Reshaping an antibody Fv against ribonuclease E inhibitor RraB

The surface that the antibody covered on RraB, a ribonuclease E inhibitor from Paracoccaceae, was built mostly of helices and their adjoining loops. It included an N-terminal helix rich in lysine and arginine, a tyrosine set among aspartates, and a patch of aliphatic side chains. All structures and effects on binding described here came from a structure prediction model, not from laboratory tests.

Target sequence: MSDHAELKRENAKILRKLAKELDLSQPREIEFAAAFPTREQAQQAADYLNARAQSRALRATVIAAGDDFDCVLRVHMVPDLYDITDIESVLAEATDRFDGFETAWDFPG

Starting Fv: VH: EVKLVESGGGLGQPGGSLRLSCATSGFSYEVPEMNWARQPPGKALEWLGFIGNQILGGTTEYSASVKGRFTISRDNSQGILYLQMNTLRAEDSATYYCARPGPNDVWYWGQGTSVTVSS VL: DVLMTQTPLSLPVSLGDQASISCRFSQSLVDDDDSDLFEWYLQKSGQSPKLLIYKASNRASGVPDRFSGSGSGTDFTLKISRVEAEDLGVYYCFQSFDDKYTFGGGTKLEIK

Co-folded model of the target and the binder:
């Protein structure tokens, strides 16, 4: 079982629970984030994502989070299982490459 | 109305190449995971591979039957999906379909394009 | 390494019969939650596949209520309560649970 396939299975569970309260056929803002021990590592992850981004409106940024630093990407999209998983998988690659801790997504607010 | 339209099918030679295209229209969002499948005459449907959405430059996965010979790519500026088929074999003769998920994970399919590989 | 087996390969019926088609995985993939990655399709001669059931049990738009899907884990079933002539064709199960998606081998629903 690939890491991508494991993420997809976990995301299907999350989306099923969310579908009980939300209309998931509608576009929403989704926040993807990963934590890093230094600003430099978080910036490397952001640069990695930004080199891949297909729109200028799609910018990963670095935010201080206590003693750690988050690489954050916000995407306005239909919360489609396959697309969320693809984005999360690329962020997970950046996390692994630059020694990050956690990769997650959520609906902000 | 939502539509997927394959093109580029035709006659190929063993060891040769063909490139198929899939154009989409009528969807409310434009950057999905895209898939290829095929069906040889009189045989079962076979999934061939996908390319992830274009938001972050999608990953690809391939079935064992075509890995190393076929390449899935997309042109983000035109919204066109491609299947590059190299090292063609007679077994590649089939109708080729593109497909994508939509809202609520409902899948949409094209009408297919026919490929015949003659020896 | 998950194998999916669709049975039967041929299902001869009379109009009005109940029909049942099965897909089984070689091992449980997860709890009931993974049923969301499973579909049923009908392909009539000369046509592209048409979605019948998504997320194991939800009928696609325009699909009559004589079609029902059920199952989870390793065993999935499509039932047709009263077969009509328009139901004839080849049925496929499809899984997107793994990154290497798979169709079942097909079940030809045909008149005896």
């Amino acid at each position: 079982m690939s890491d991508h396939a494991e993420l997809k299975r976990e995301n299907a569970k999350i989306l099923r629970k969310l579908a009980k309260e939300l209309d998931l056929s509608q576009p929403r803002e989704i926040e993807f984030a990963a934590a890093f021990p230094t600003r430099e590592q978080a910036q490397q992850a952001a640069d990695y994502l930004n080199a891949r981004a297909q729109s200028r409106a799609l910018r990963a940024t670095v935010i201080a989070a206590g003693d750690d630093f988050d690489c954050v990407l916000r995407v306005h999209m239909v919360p489609d299982l396959y697309d969320i998983t693809d984005i999360e998988s690329v962020l997970a690659e950046a996390t692994d490459r630059f020694d990050g801790f956690e990769t997650a997504w959520d609906f902000p607010g | 109305e939502v539509k997927l339209v394959e093109s580029g099918g035709g006659l190929g030679q063993p060891g040769g190449s063909l490139r198929l295209s899939c154009a989409t229209s009528g969807f409310s969002y434009e950057v999905p995971e895209m898939n290829w499948a095929r069906q040889p005459p009189g045989k079962a449907l076979e999934w061939l591979g996908f390319i992830g959405n274009q938001i972050l430059g999608g990953t690809t996965e391939y079935s064992a039957s075509v890995k190393g010979r076929f390449t899935i790519s997309r042109d983000n500026s035109q919204g066109i999906l491609y299947l590059q088929m190299n090292t063609l074999r007679a077994e590649d003769s089939a109708t080729y379909y593109c497909a994508r998920p939509g809202p609520n994970d409902v899948w949409y399919w094209g009408q297919g394009t026919s490929v015949t590989v003659s020896s | 390494d998950v194998l999916m087996t669709q049975t039967p390969l041929s299902l001869p019926v009379s109009l009005g019969d109940q029909a049942s088609i099965s897909c089984r995985f070689s091992q449980s993939l997860v709890d009931d939650d993974d049923s969301d990655l499973f579909e049923w399709y009908l392909q009539k001669s000369g046509q592209s596949p048409k979605l019948l059931i998504y997320k194991a049990s939800n009928r696609a738009s325009g699909v009559p209520d004589r079609f029902s899907g059920s199952g989870s884990g390793t065993d999935f079933t499509l039932k047709i309560s009263r077969v009509e002539a328009e139901d004839l064709g080849v049925y496929y199960c499809f899984q997107s649970f793994d990154d290497k998606y798979t169709f079942g081998g097909g079940t030809k629903l045909e008149i005896k």

Binder residues carry the prefix VH or VL and are numbered sequentially along each chain, not by an antibody scheme; residues without a prefix belong to the target. At the start, aspartates in CDR-L1 paired with Arg9 and Arg16, CDR-L3 met Lys8, and both chains gathered around Tyr82. In CDR-H2, VH Asn53 hydrogen-bonded to Asp83, while VH Ile55 and VH Leu56 covered Leu58, Leu73, Ile87 and Val90. Each mutant was made from, and compared with, the best design so far, called the working design.

The VH Pro32→His/VH Gln54→Gly mutant, modelled in complex with the target, was seemingly no different as a binder. The proline had only grazed Asp83, whereas the histidine lay against it and formed a hydrogen bond. However, VH Asn53 gave up its own hold on that side chain, so one partner may simply have replaced another. VH position 54 stayed at the margin of the interface, and the pair was not kept.

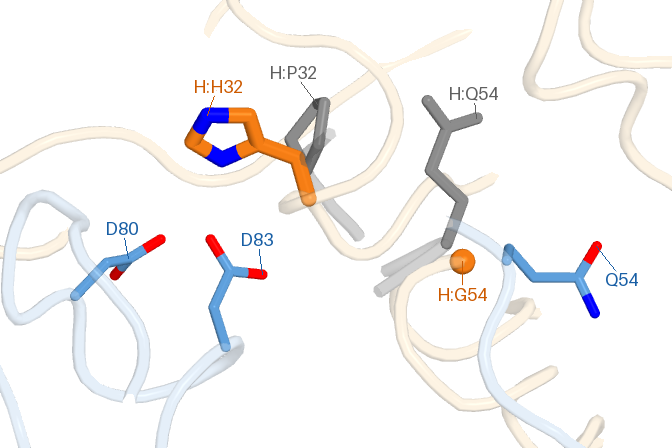
VH Pro32→His/VH Gln54→Gly near target Gln54, Asp80 and Asp83, with old side chains in gray, new ones in orange and target residues in blue. Throughout, dashed lines are the polar contacts of just the one model drawn; a bond that most other predictions lack is treated as absent in the text.

The binder with VL Asp36→Asn was expected to bind less avidly than the working design. The aspartate in CDR-L1 had formed a salt bridge with Arg16, but the similarly sized, neutral amide found no lasting partner. The charge therefore appeared to matter, and a new bridge from VL Asp31 to Arg9 did not compensate.

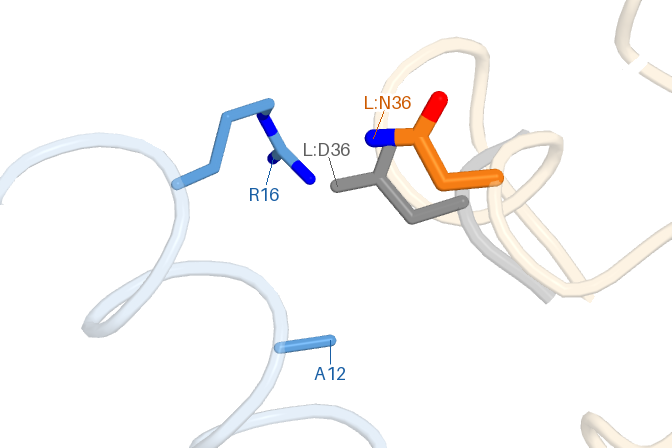
VL Asp36→Asn beside target Ala12 and Arg16.

When the binder carried VH Asp105→Ala/VL Tyr101→Ile, its predicted affinity fell sharply. VH Asp105 in CDR-H3 had rested on Tyr82, close to the like charge of Asp80, and VL Tyr101 in CDR-L3 had hydrogen-bonded to Lys8. The mutant could not be placed reliably on the target. Any relief of charge repulsion was apparently outweighed, although neither mutation could be blamed alone.

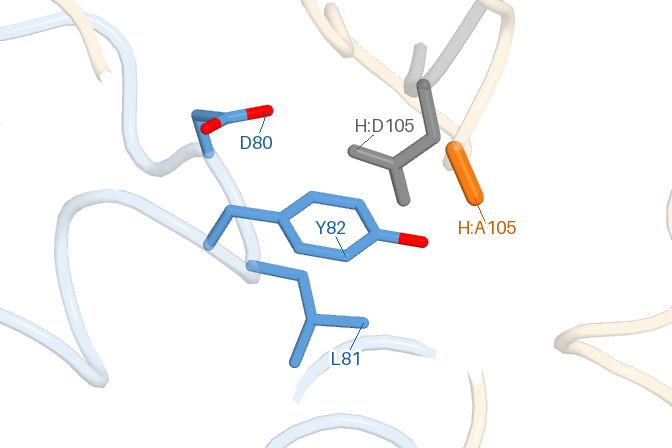
VH Asp105→Ala beside target Asp80, Leu81 and Tyr82.

Modelled with the target, the VH Leu56→Tyr/VL Tyr101→Phe mutant seemed a far weaker binder. The leucine had fitted among Ala53, Leu73, Ile87 and Val90, where a large aromatic ring might be crowded, and phenylalanine lacked the hydroxyl that had bonded to Lys8. Both explanations were plausible, but no dependable complex emerged to distinguish them.

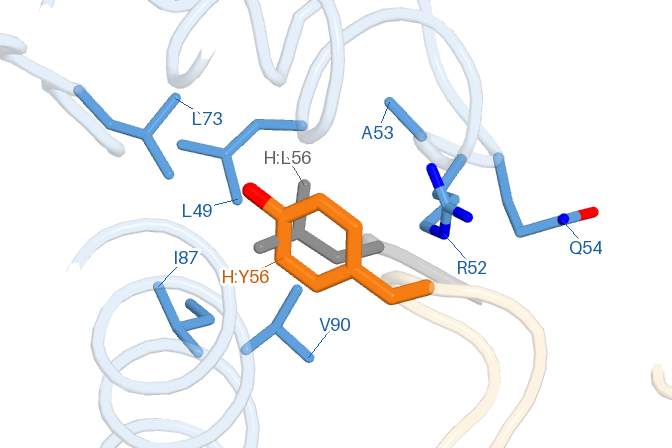
VH Leu56→Tyr among target residues including Ala53, Leu73, Ile87 and Val90.

The binder with VH Gly52→Ala was predicted to bind about as avidly as the working design. The added methyl group in CDR-H2 turned a glancing approach to Asp86 into packing, while VL Asp33 lost contacts with Lys13 and Arg16. A small nonpolar group presumably had little to offer a carboxylate, and the glycine stayed.

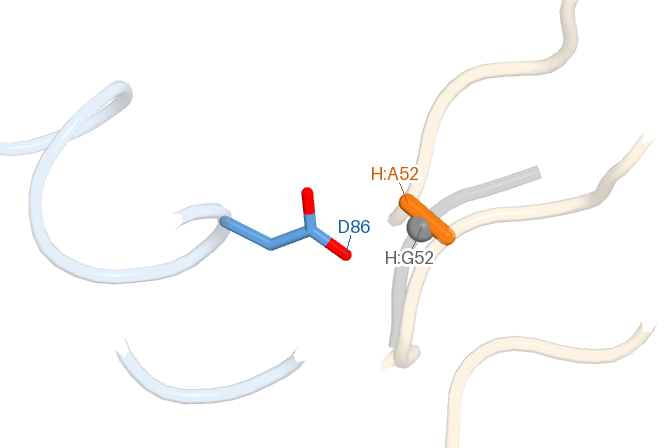
VH Gly52→Ala beside target Asp86.

With VH Gly52→Lys, the computed affinity for the target rose. The long side chain reached both His4 and Asp86, and neighbouring VH Asn53 settled against Asp86 and Ile87, though it lost a hydrogen bond to the Asp83 backbone. No salt bridge from the lysine was evident, but its reach and positive charge beside an acidic patch could explain the difference from alanine. This mutant became the working design.

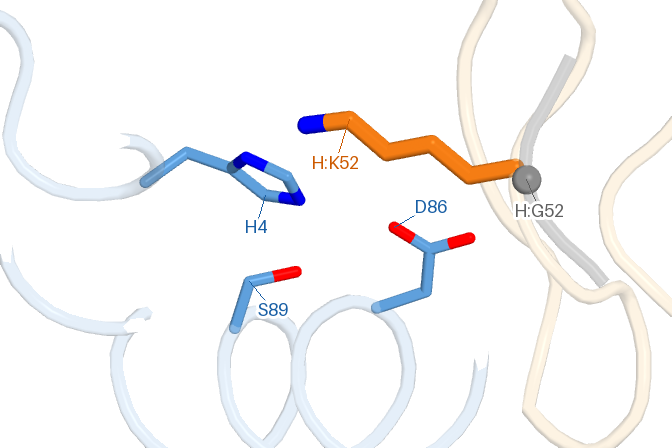
VH Gly52→Lys with target His4, Asp86 and Ser89.

The VH Ile55→Leu mutant appeared, in the model, to bind neither better nor worse. Isoleucine had touched Leu58 and Ile87 and shared a backbone hydrogen bond with target Gln54. With leucine the binder shifted, so that this residue met Leu49, Ala53, Ile87 and Val90 and bonded through its backbone to Arg52. The hydrophobic patch seemed to accept either isomer, and isoleucine was retained.

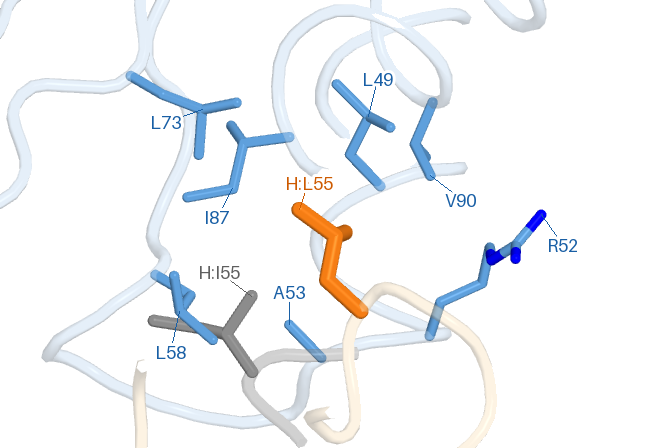
VH Ile55→Leu near target Leu49, Arg52, Ala53, Ile87 and Val90, with the old binder laid onto the new pose.

The binder with VH Ile55→Gln/VL Tyr101→Ile was expected to bind much less avidly than the working design. Its position on the target was uncertain, leaving only the old contacts as a guide. Glutamine put a polar amide where hydrocarbon had met Leu58 and Ile87, and the VL mutation removed a tyrosine that by now engaged both Lys8 and Tyr82. Either change could have been costly.

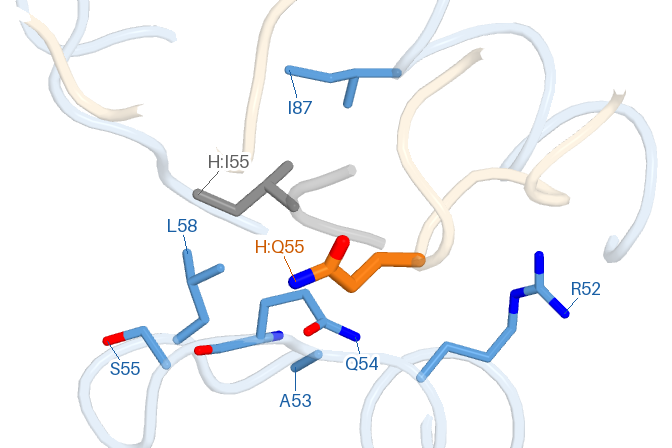
VH Ile55→Gln near target Gln54, Leu58 and Ile87, with the mutant laid onto the earlier design's pose.

When the binder carried VH Val31→Ser/VL Ser96→Thr, its predicted affinity increased. VH position 31 in CDR-H1 made no persistent contact before or after, and the threonine in CDR-L3 preserved the serine's backbone bond to Lys8 and its hydrogen bond and packing with Tyr82. Nearby, VL Phe97 and VL Asp98 gained backbone bonds to Arg9 and Lys8, respectively, although VL Asp34 lost its salt bridge to Arg9. The branched threonine may have steadied the loop, but its effect was not isolated. Both mutations were carried forward.

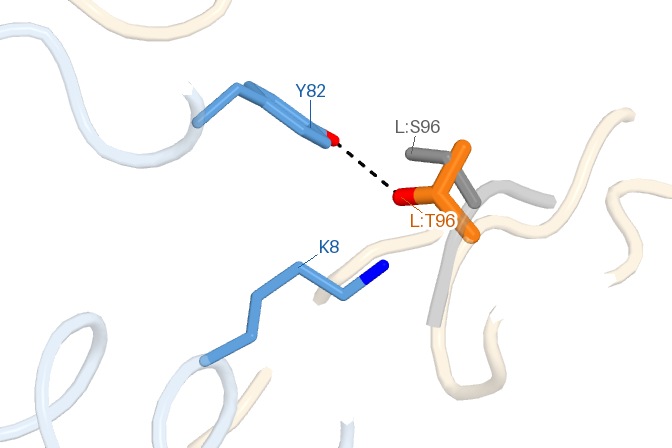
VL Ser96→Thr with target Lys8 and Tyr82.

The VH Gln54→Arg mutant, modelled in the complex, was seemingly a much weaker binder. Like the glutamine, the arginine only brushed target Gln54, and it also came near Arg52. Around it, VH Asn53 lost Ile87, VH Ile55 lost Val75, and VH Gly57 lost its backbone bond to Arg52. A bulky cation approaching another arginine may have unsettled CDR-H2.

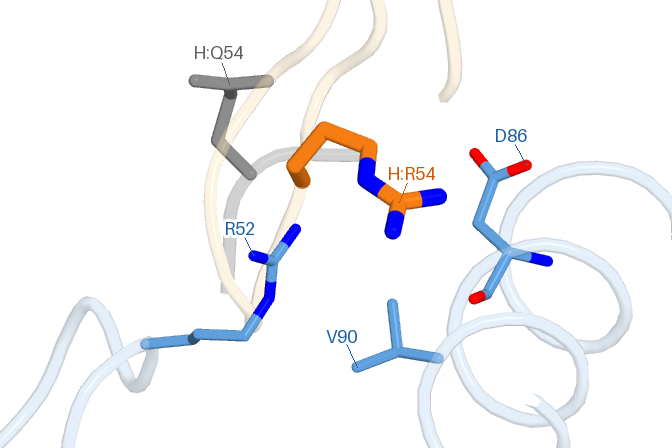
VH Gln54→Arg near target Arg52, Asp86 and Val90.

The binder with VL Leu37→Phe was predicted to hold the target less avidly than the working design. This CDR-L1 leucine had touched only Lys8, whereas the ring also reached Arg9, Ala12 and Leu81. Yet CDR-L3 lost hydrogen bonds to Ser2, His4 and Arg9, suggesting that the extra bulk displaced polar interactions worth more than the new packing.

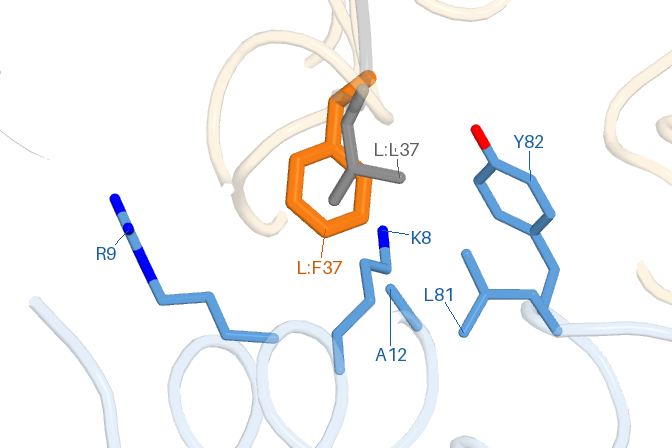
VL Leu37→Phe among target Lys8, Arg9, Ala12, Leu81 and Tyr82.

With VH Lys52→Ser/VL Asp98→Tyr, the computed affinity fell. Serine still met Asp86, but lacked the positive charge and no longer reached His4. In CDR-L3, a backbone hydrogen bond to Lys8 gave way to packing on Met1. Each mutation removed a charge complementary to the nearby surface, so both may have contributed.

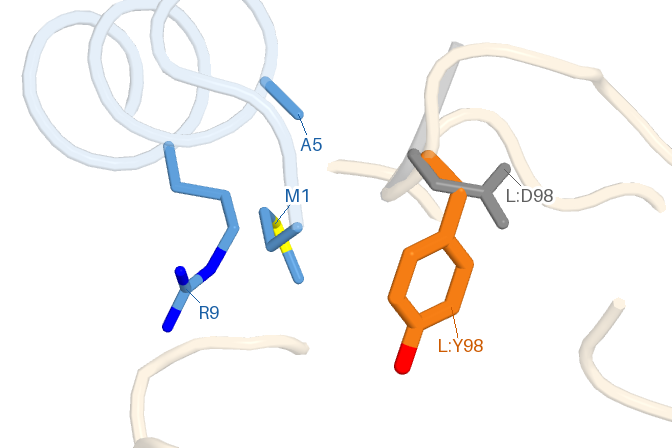
VL Asp98→Tyr near target Met1, Ala5 and Arg9.

The modelled VH Asn53→His/VH Leu56→Tyr mutant seemed a weaker binder. Asparagine had hydrogen-bonded to Asp83 and, through its backbone, to Asp86, while histidine held no stable contact. The tyrosine lay on Ile87 and Val90 but forfeited the leucine's contacts with Leu49, Arg52, Ala53 and Leu73. Together, the two rings appeared to fit less well than the smaller originals.

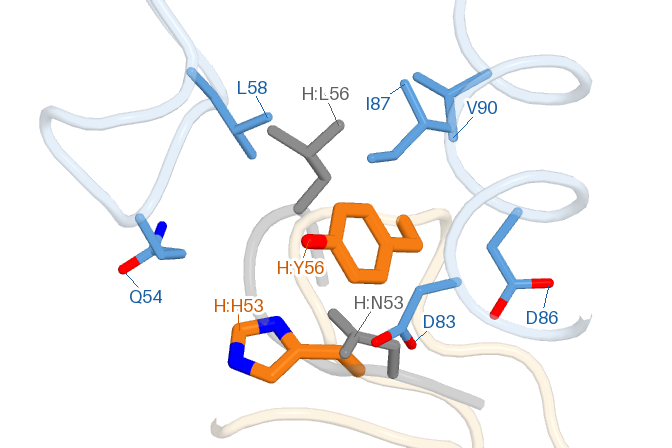
VH Asn53→His/VH Leu56→Tyr near target Asp83, Asp86, Ile87 and Val90, with the old binder laid onto the new pose.

The binder with VH Lys52→Gly/VH Asp105→Asn was expected to bind less avidly than the working design. Restoring glycine removed the packing on His4 and Asp86, while VH position 105 scarcely reached Tyr82 as either acid or amide. Since the lysine alone had earlier been favorable, its removal was the likelier cause.

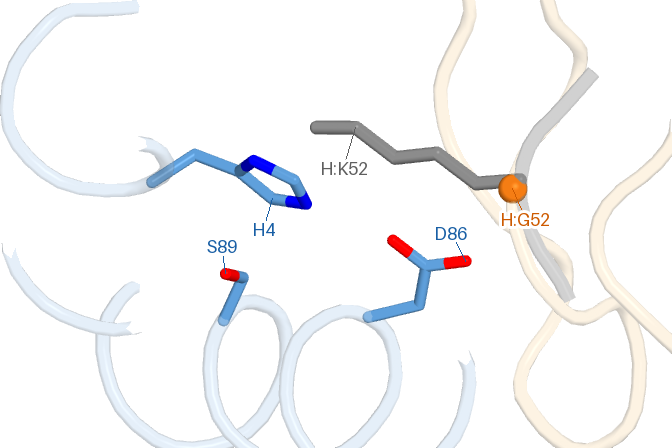
VH Lys52→Gly with target His4, Asp86 and Ser89.

When the binder carried VH Asn53→Ala/VH Gly102→Arg, its predicted affinity dropped steeply. Alanine still touched Asp83 and Asp86 and kept the backbone bond, but lost the hydrogen bond to Asp83 and the contact with Ile87. The arginine in CDR-H3 merely skirted Asp80 and Tyr82, forming no salt bridge. VH Tyr29 also took over Val75 and Ile87 from VH Ile55, hinting at a wider rearrangement to which either mutation could have contributed.

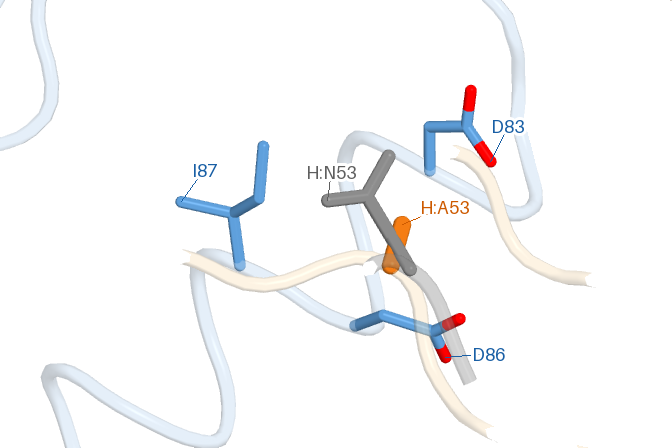
VH Asn53→Ala with target Asp83, Asp86 and Ile87.

The VH Glu33→Lys/VL Phe97→Asp mutant was, as modelled, a far weaker binder. The glutamate in CDR-H1 had leaned on Tyr82 and bonded through its backbone to Asp83, but sat near the like charge of Asp86; the backbone of VL Phe97 had bonded to Arg9. Both new charges thus looked complementary, yet no trustworthy binding geometry was found. The old contacts did not explain the result.

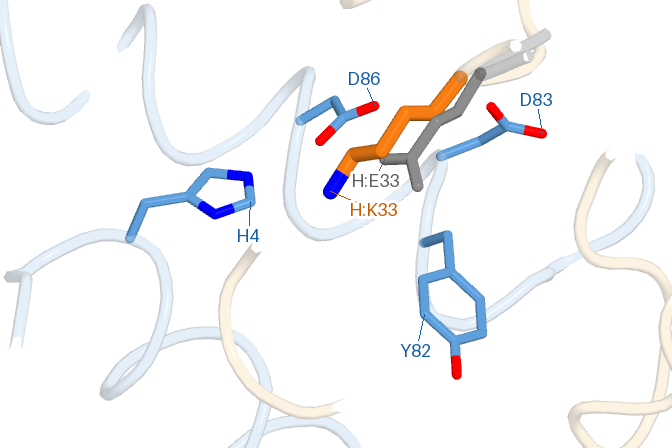
VH Glu33→Lys near target His4, Tyr82, Asp83 and Asp86, with the mutant laid onto the earlier design's pose.

The binder with VH Glu33→Gln/VH Gln54→Gly was predicted to bind more avidly than the working design. VH Gln33 kept the contacts with Tyr82 and Asp83, and its neutral amide hydrogen-bonded to Asp86 where two carboxylates had faced each other. VH Gly54 remained peripheral. Relief of repulsion was the natural interpretation, although the glycine was never tested alone and may have helped. Both mutations were kept.

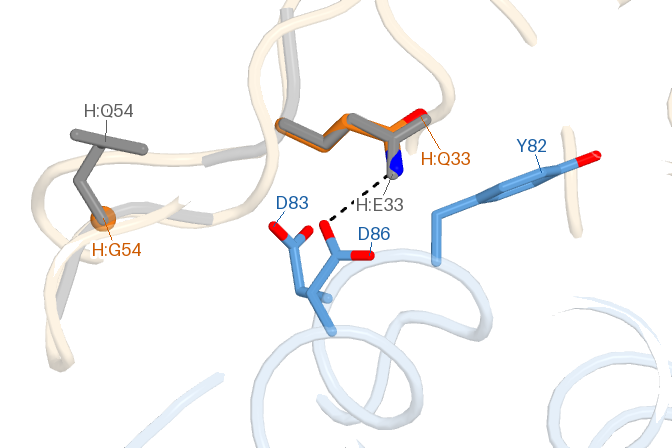
VH Glu33→Gln/VH Gln54→Gly with target Tyr82, Asp83 and Asp86.

This mutant was the best design overall, with a confidently modelled interface and far better predicted binding than the starting Fv. It combined VH Val31→Ser/VH Glu33→Gln/VH Gly52→Lys/VH Gln54→Gly/VL Ser96→Thr.

Final Fv: VH: EVKLVESGGGLGQPGGSLRLSCATSGFSYESPQMNWARQPPGKALEWLGFIKNGILGGTTEYSASVKGRFTISRDNSQGILYLQMNTLRAEDSATYYCARPGPNDVWYWGQGTSVTVSS VL: DVLMTQTPLSLPVSLGDQASISCRFSQSLVDDDDSDLFEWYLQKSGQSPKLLIYKASNRASGVPDRFSGSGSGTDFTLKISRVEAEDLGVYYCFQTFDDKYTFGGGTKLEIK

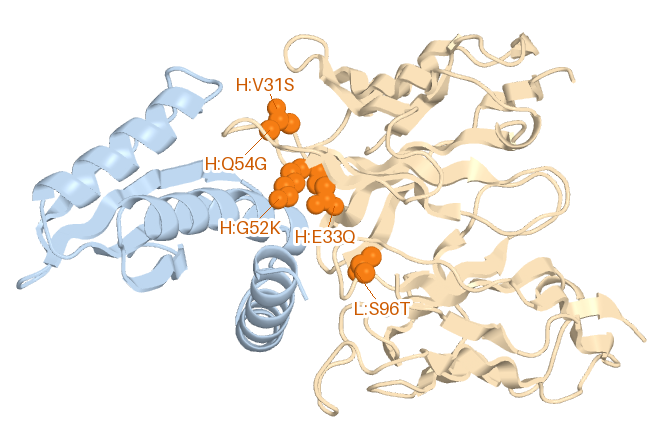
The whole final complex, with the target in pale blue, the binder in pale orange and side chains that differ from the start as orange spheres.

Taken together, the predictions favored different chemistry on each part of the surface. Opposite Asp83 and Asp86, they favored neutral amides at VH positions 33 and 53 and a long, positive side chain at VH 52, with VH Arg100 bridging to Asp80 and Asp83. The hydrophobic patch suited aliphatic residues at VH 55 and VH 56. The basic helix called for carboxylates, notably VL Asp36 against Arg16, and for CDR-L3 hydrogen bonds to Lys8. Tyr82 was enclosed by VH Gln33, VH Pro101, VH Trp107, VL Thr96 and VL Tyr101.

The predictions disfavored neutralizing VL Asp36, enlarging VL Leu37 to phenylalanine and placing arginine at VH 54. On the less certain evidence of paired mutations, they also disfavored replacing VH Asn53 or VL Tyr101 and putting tyrosine at VH 56. What they favored overall was matching local charge and polarity while preserving the hydrogen bonds that anchored CDR-H2 and CDR-L3.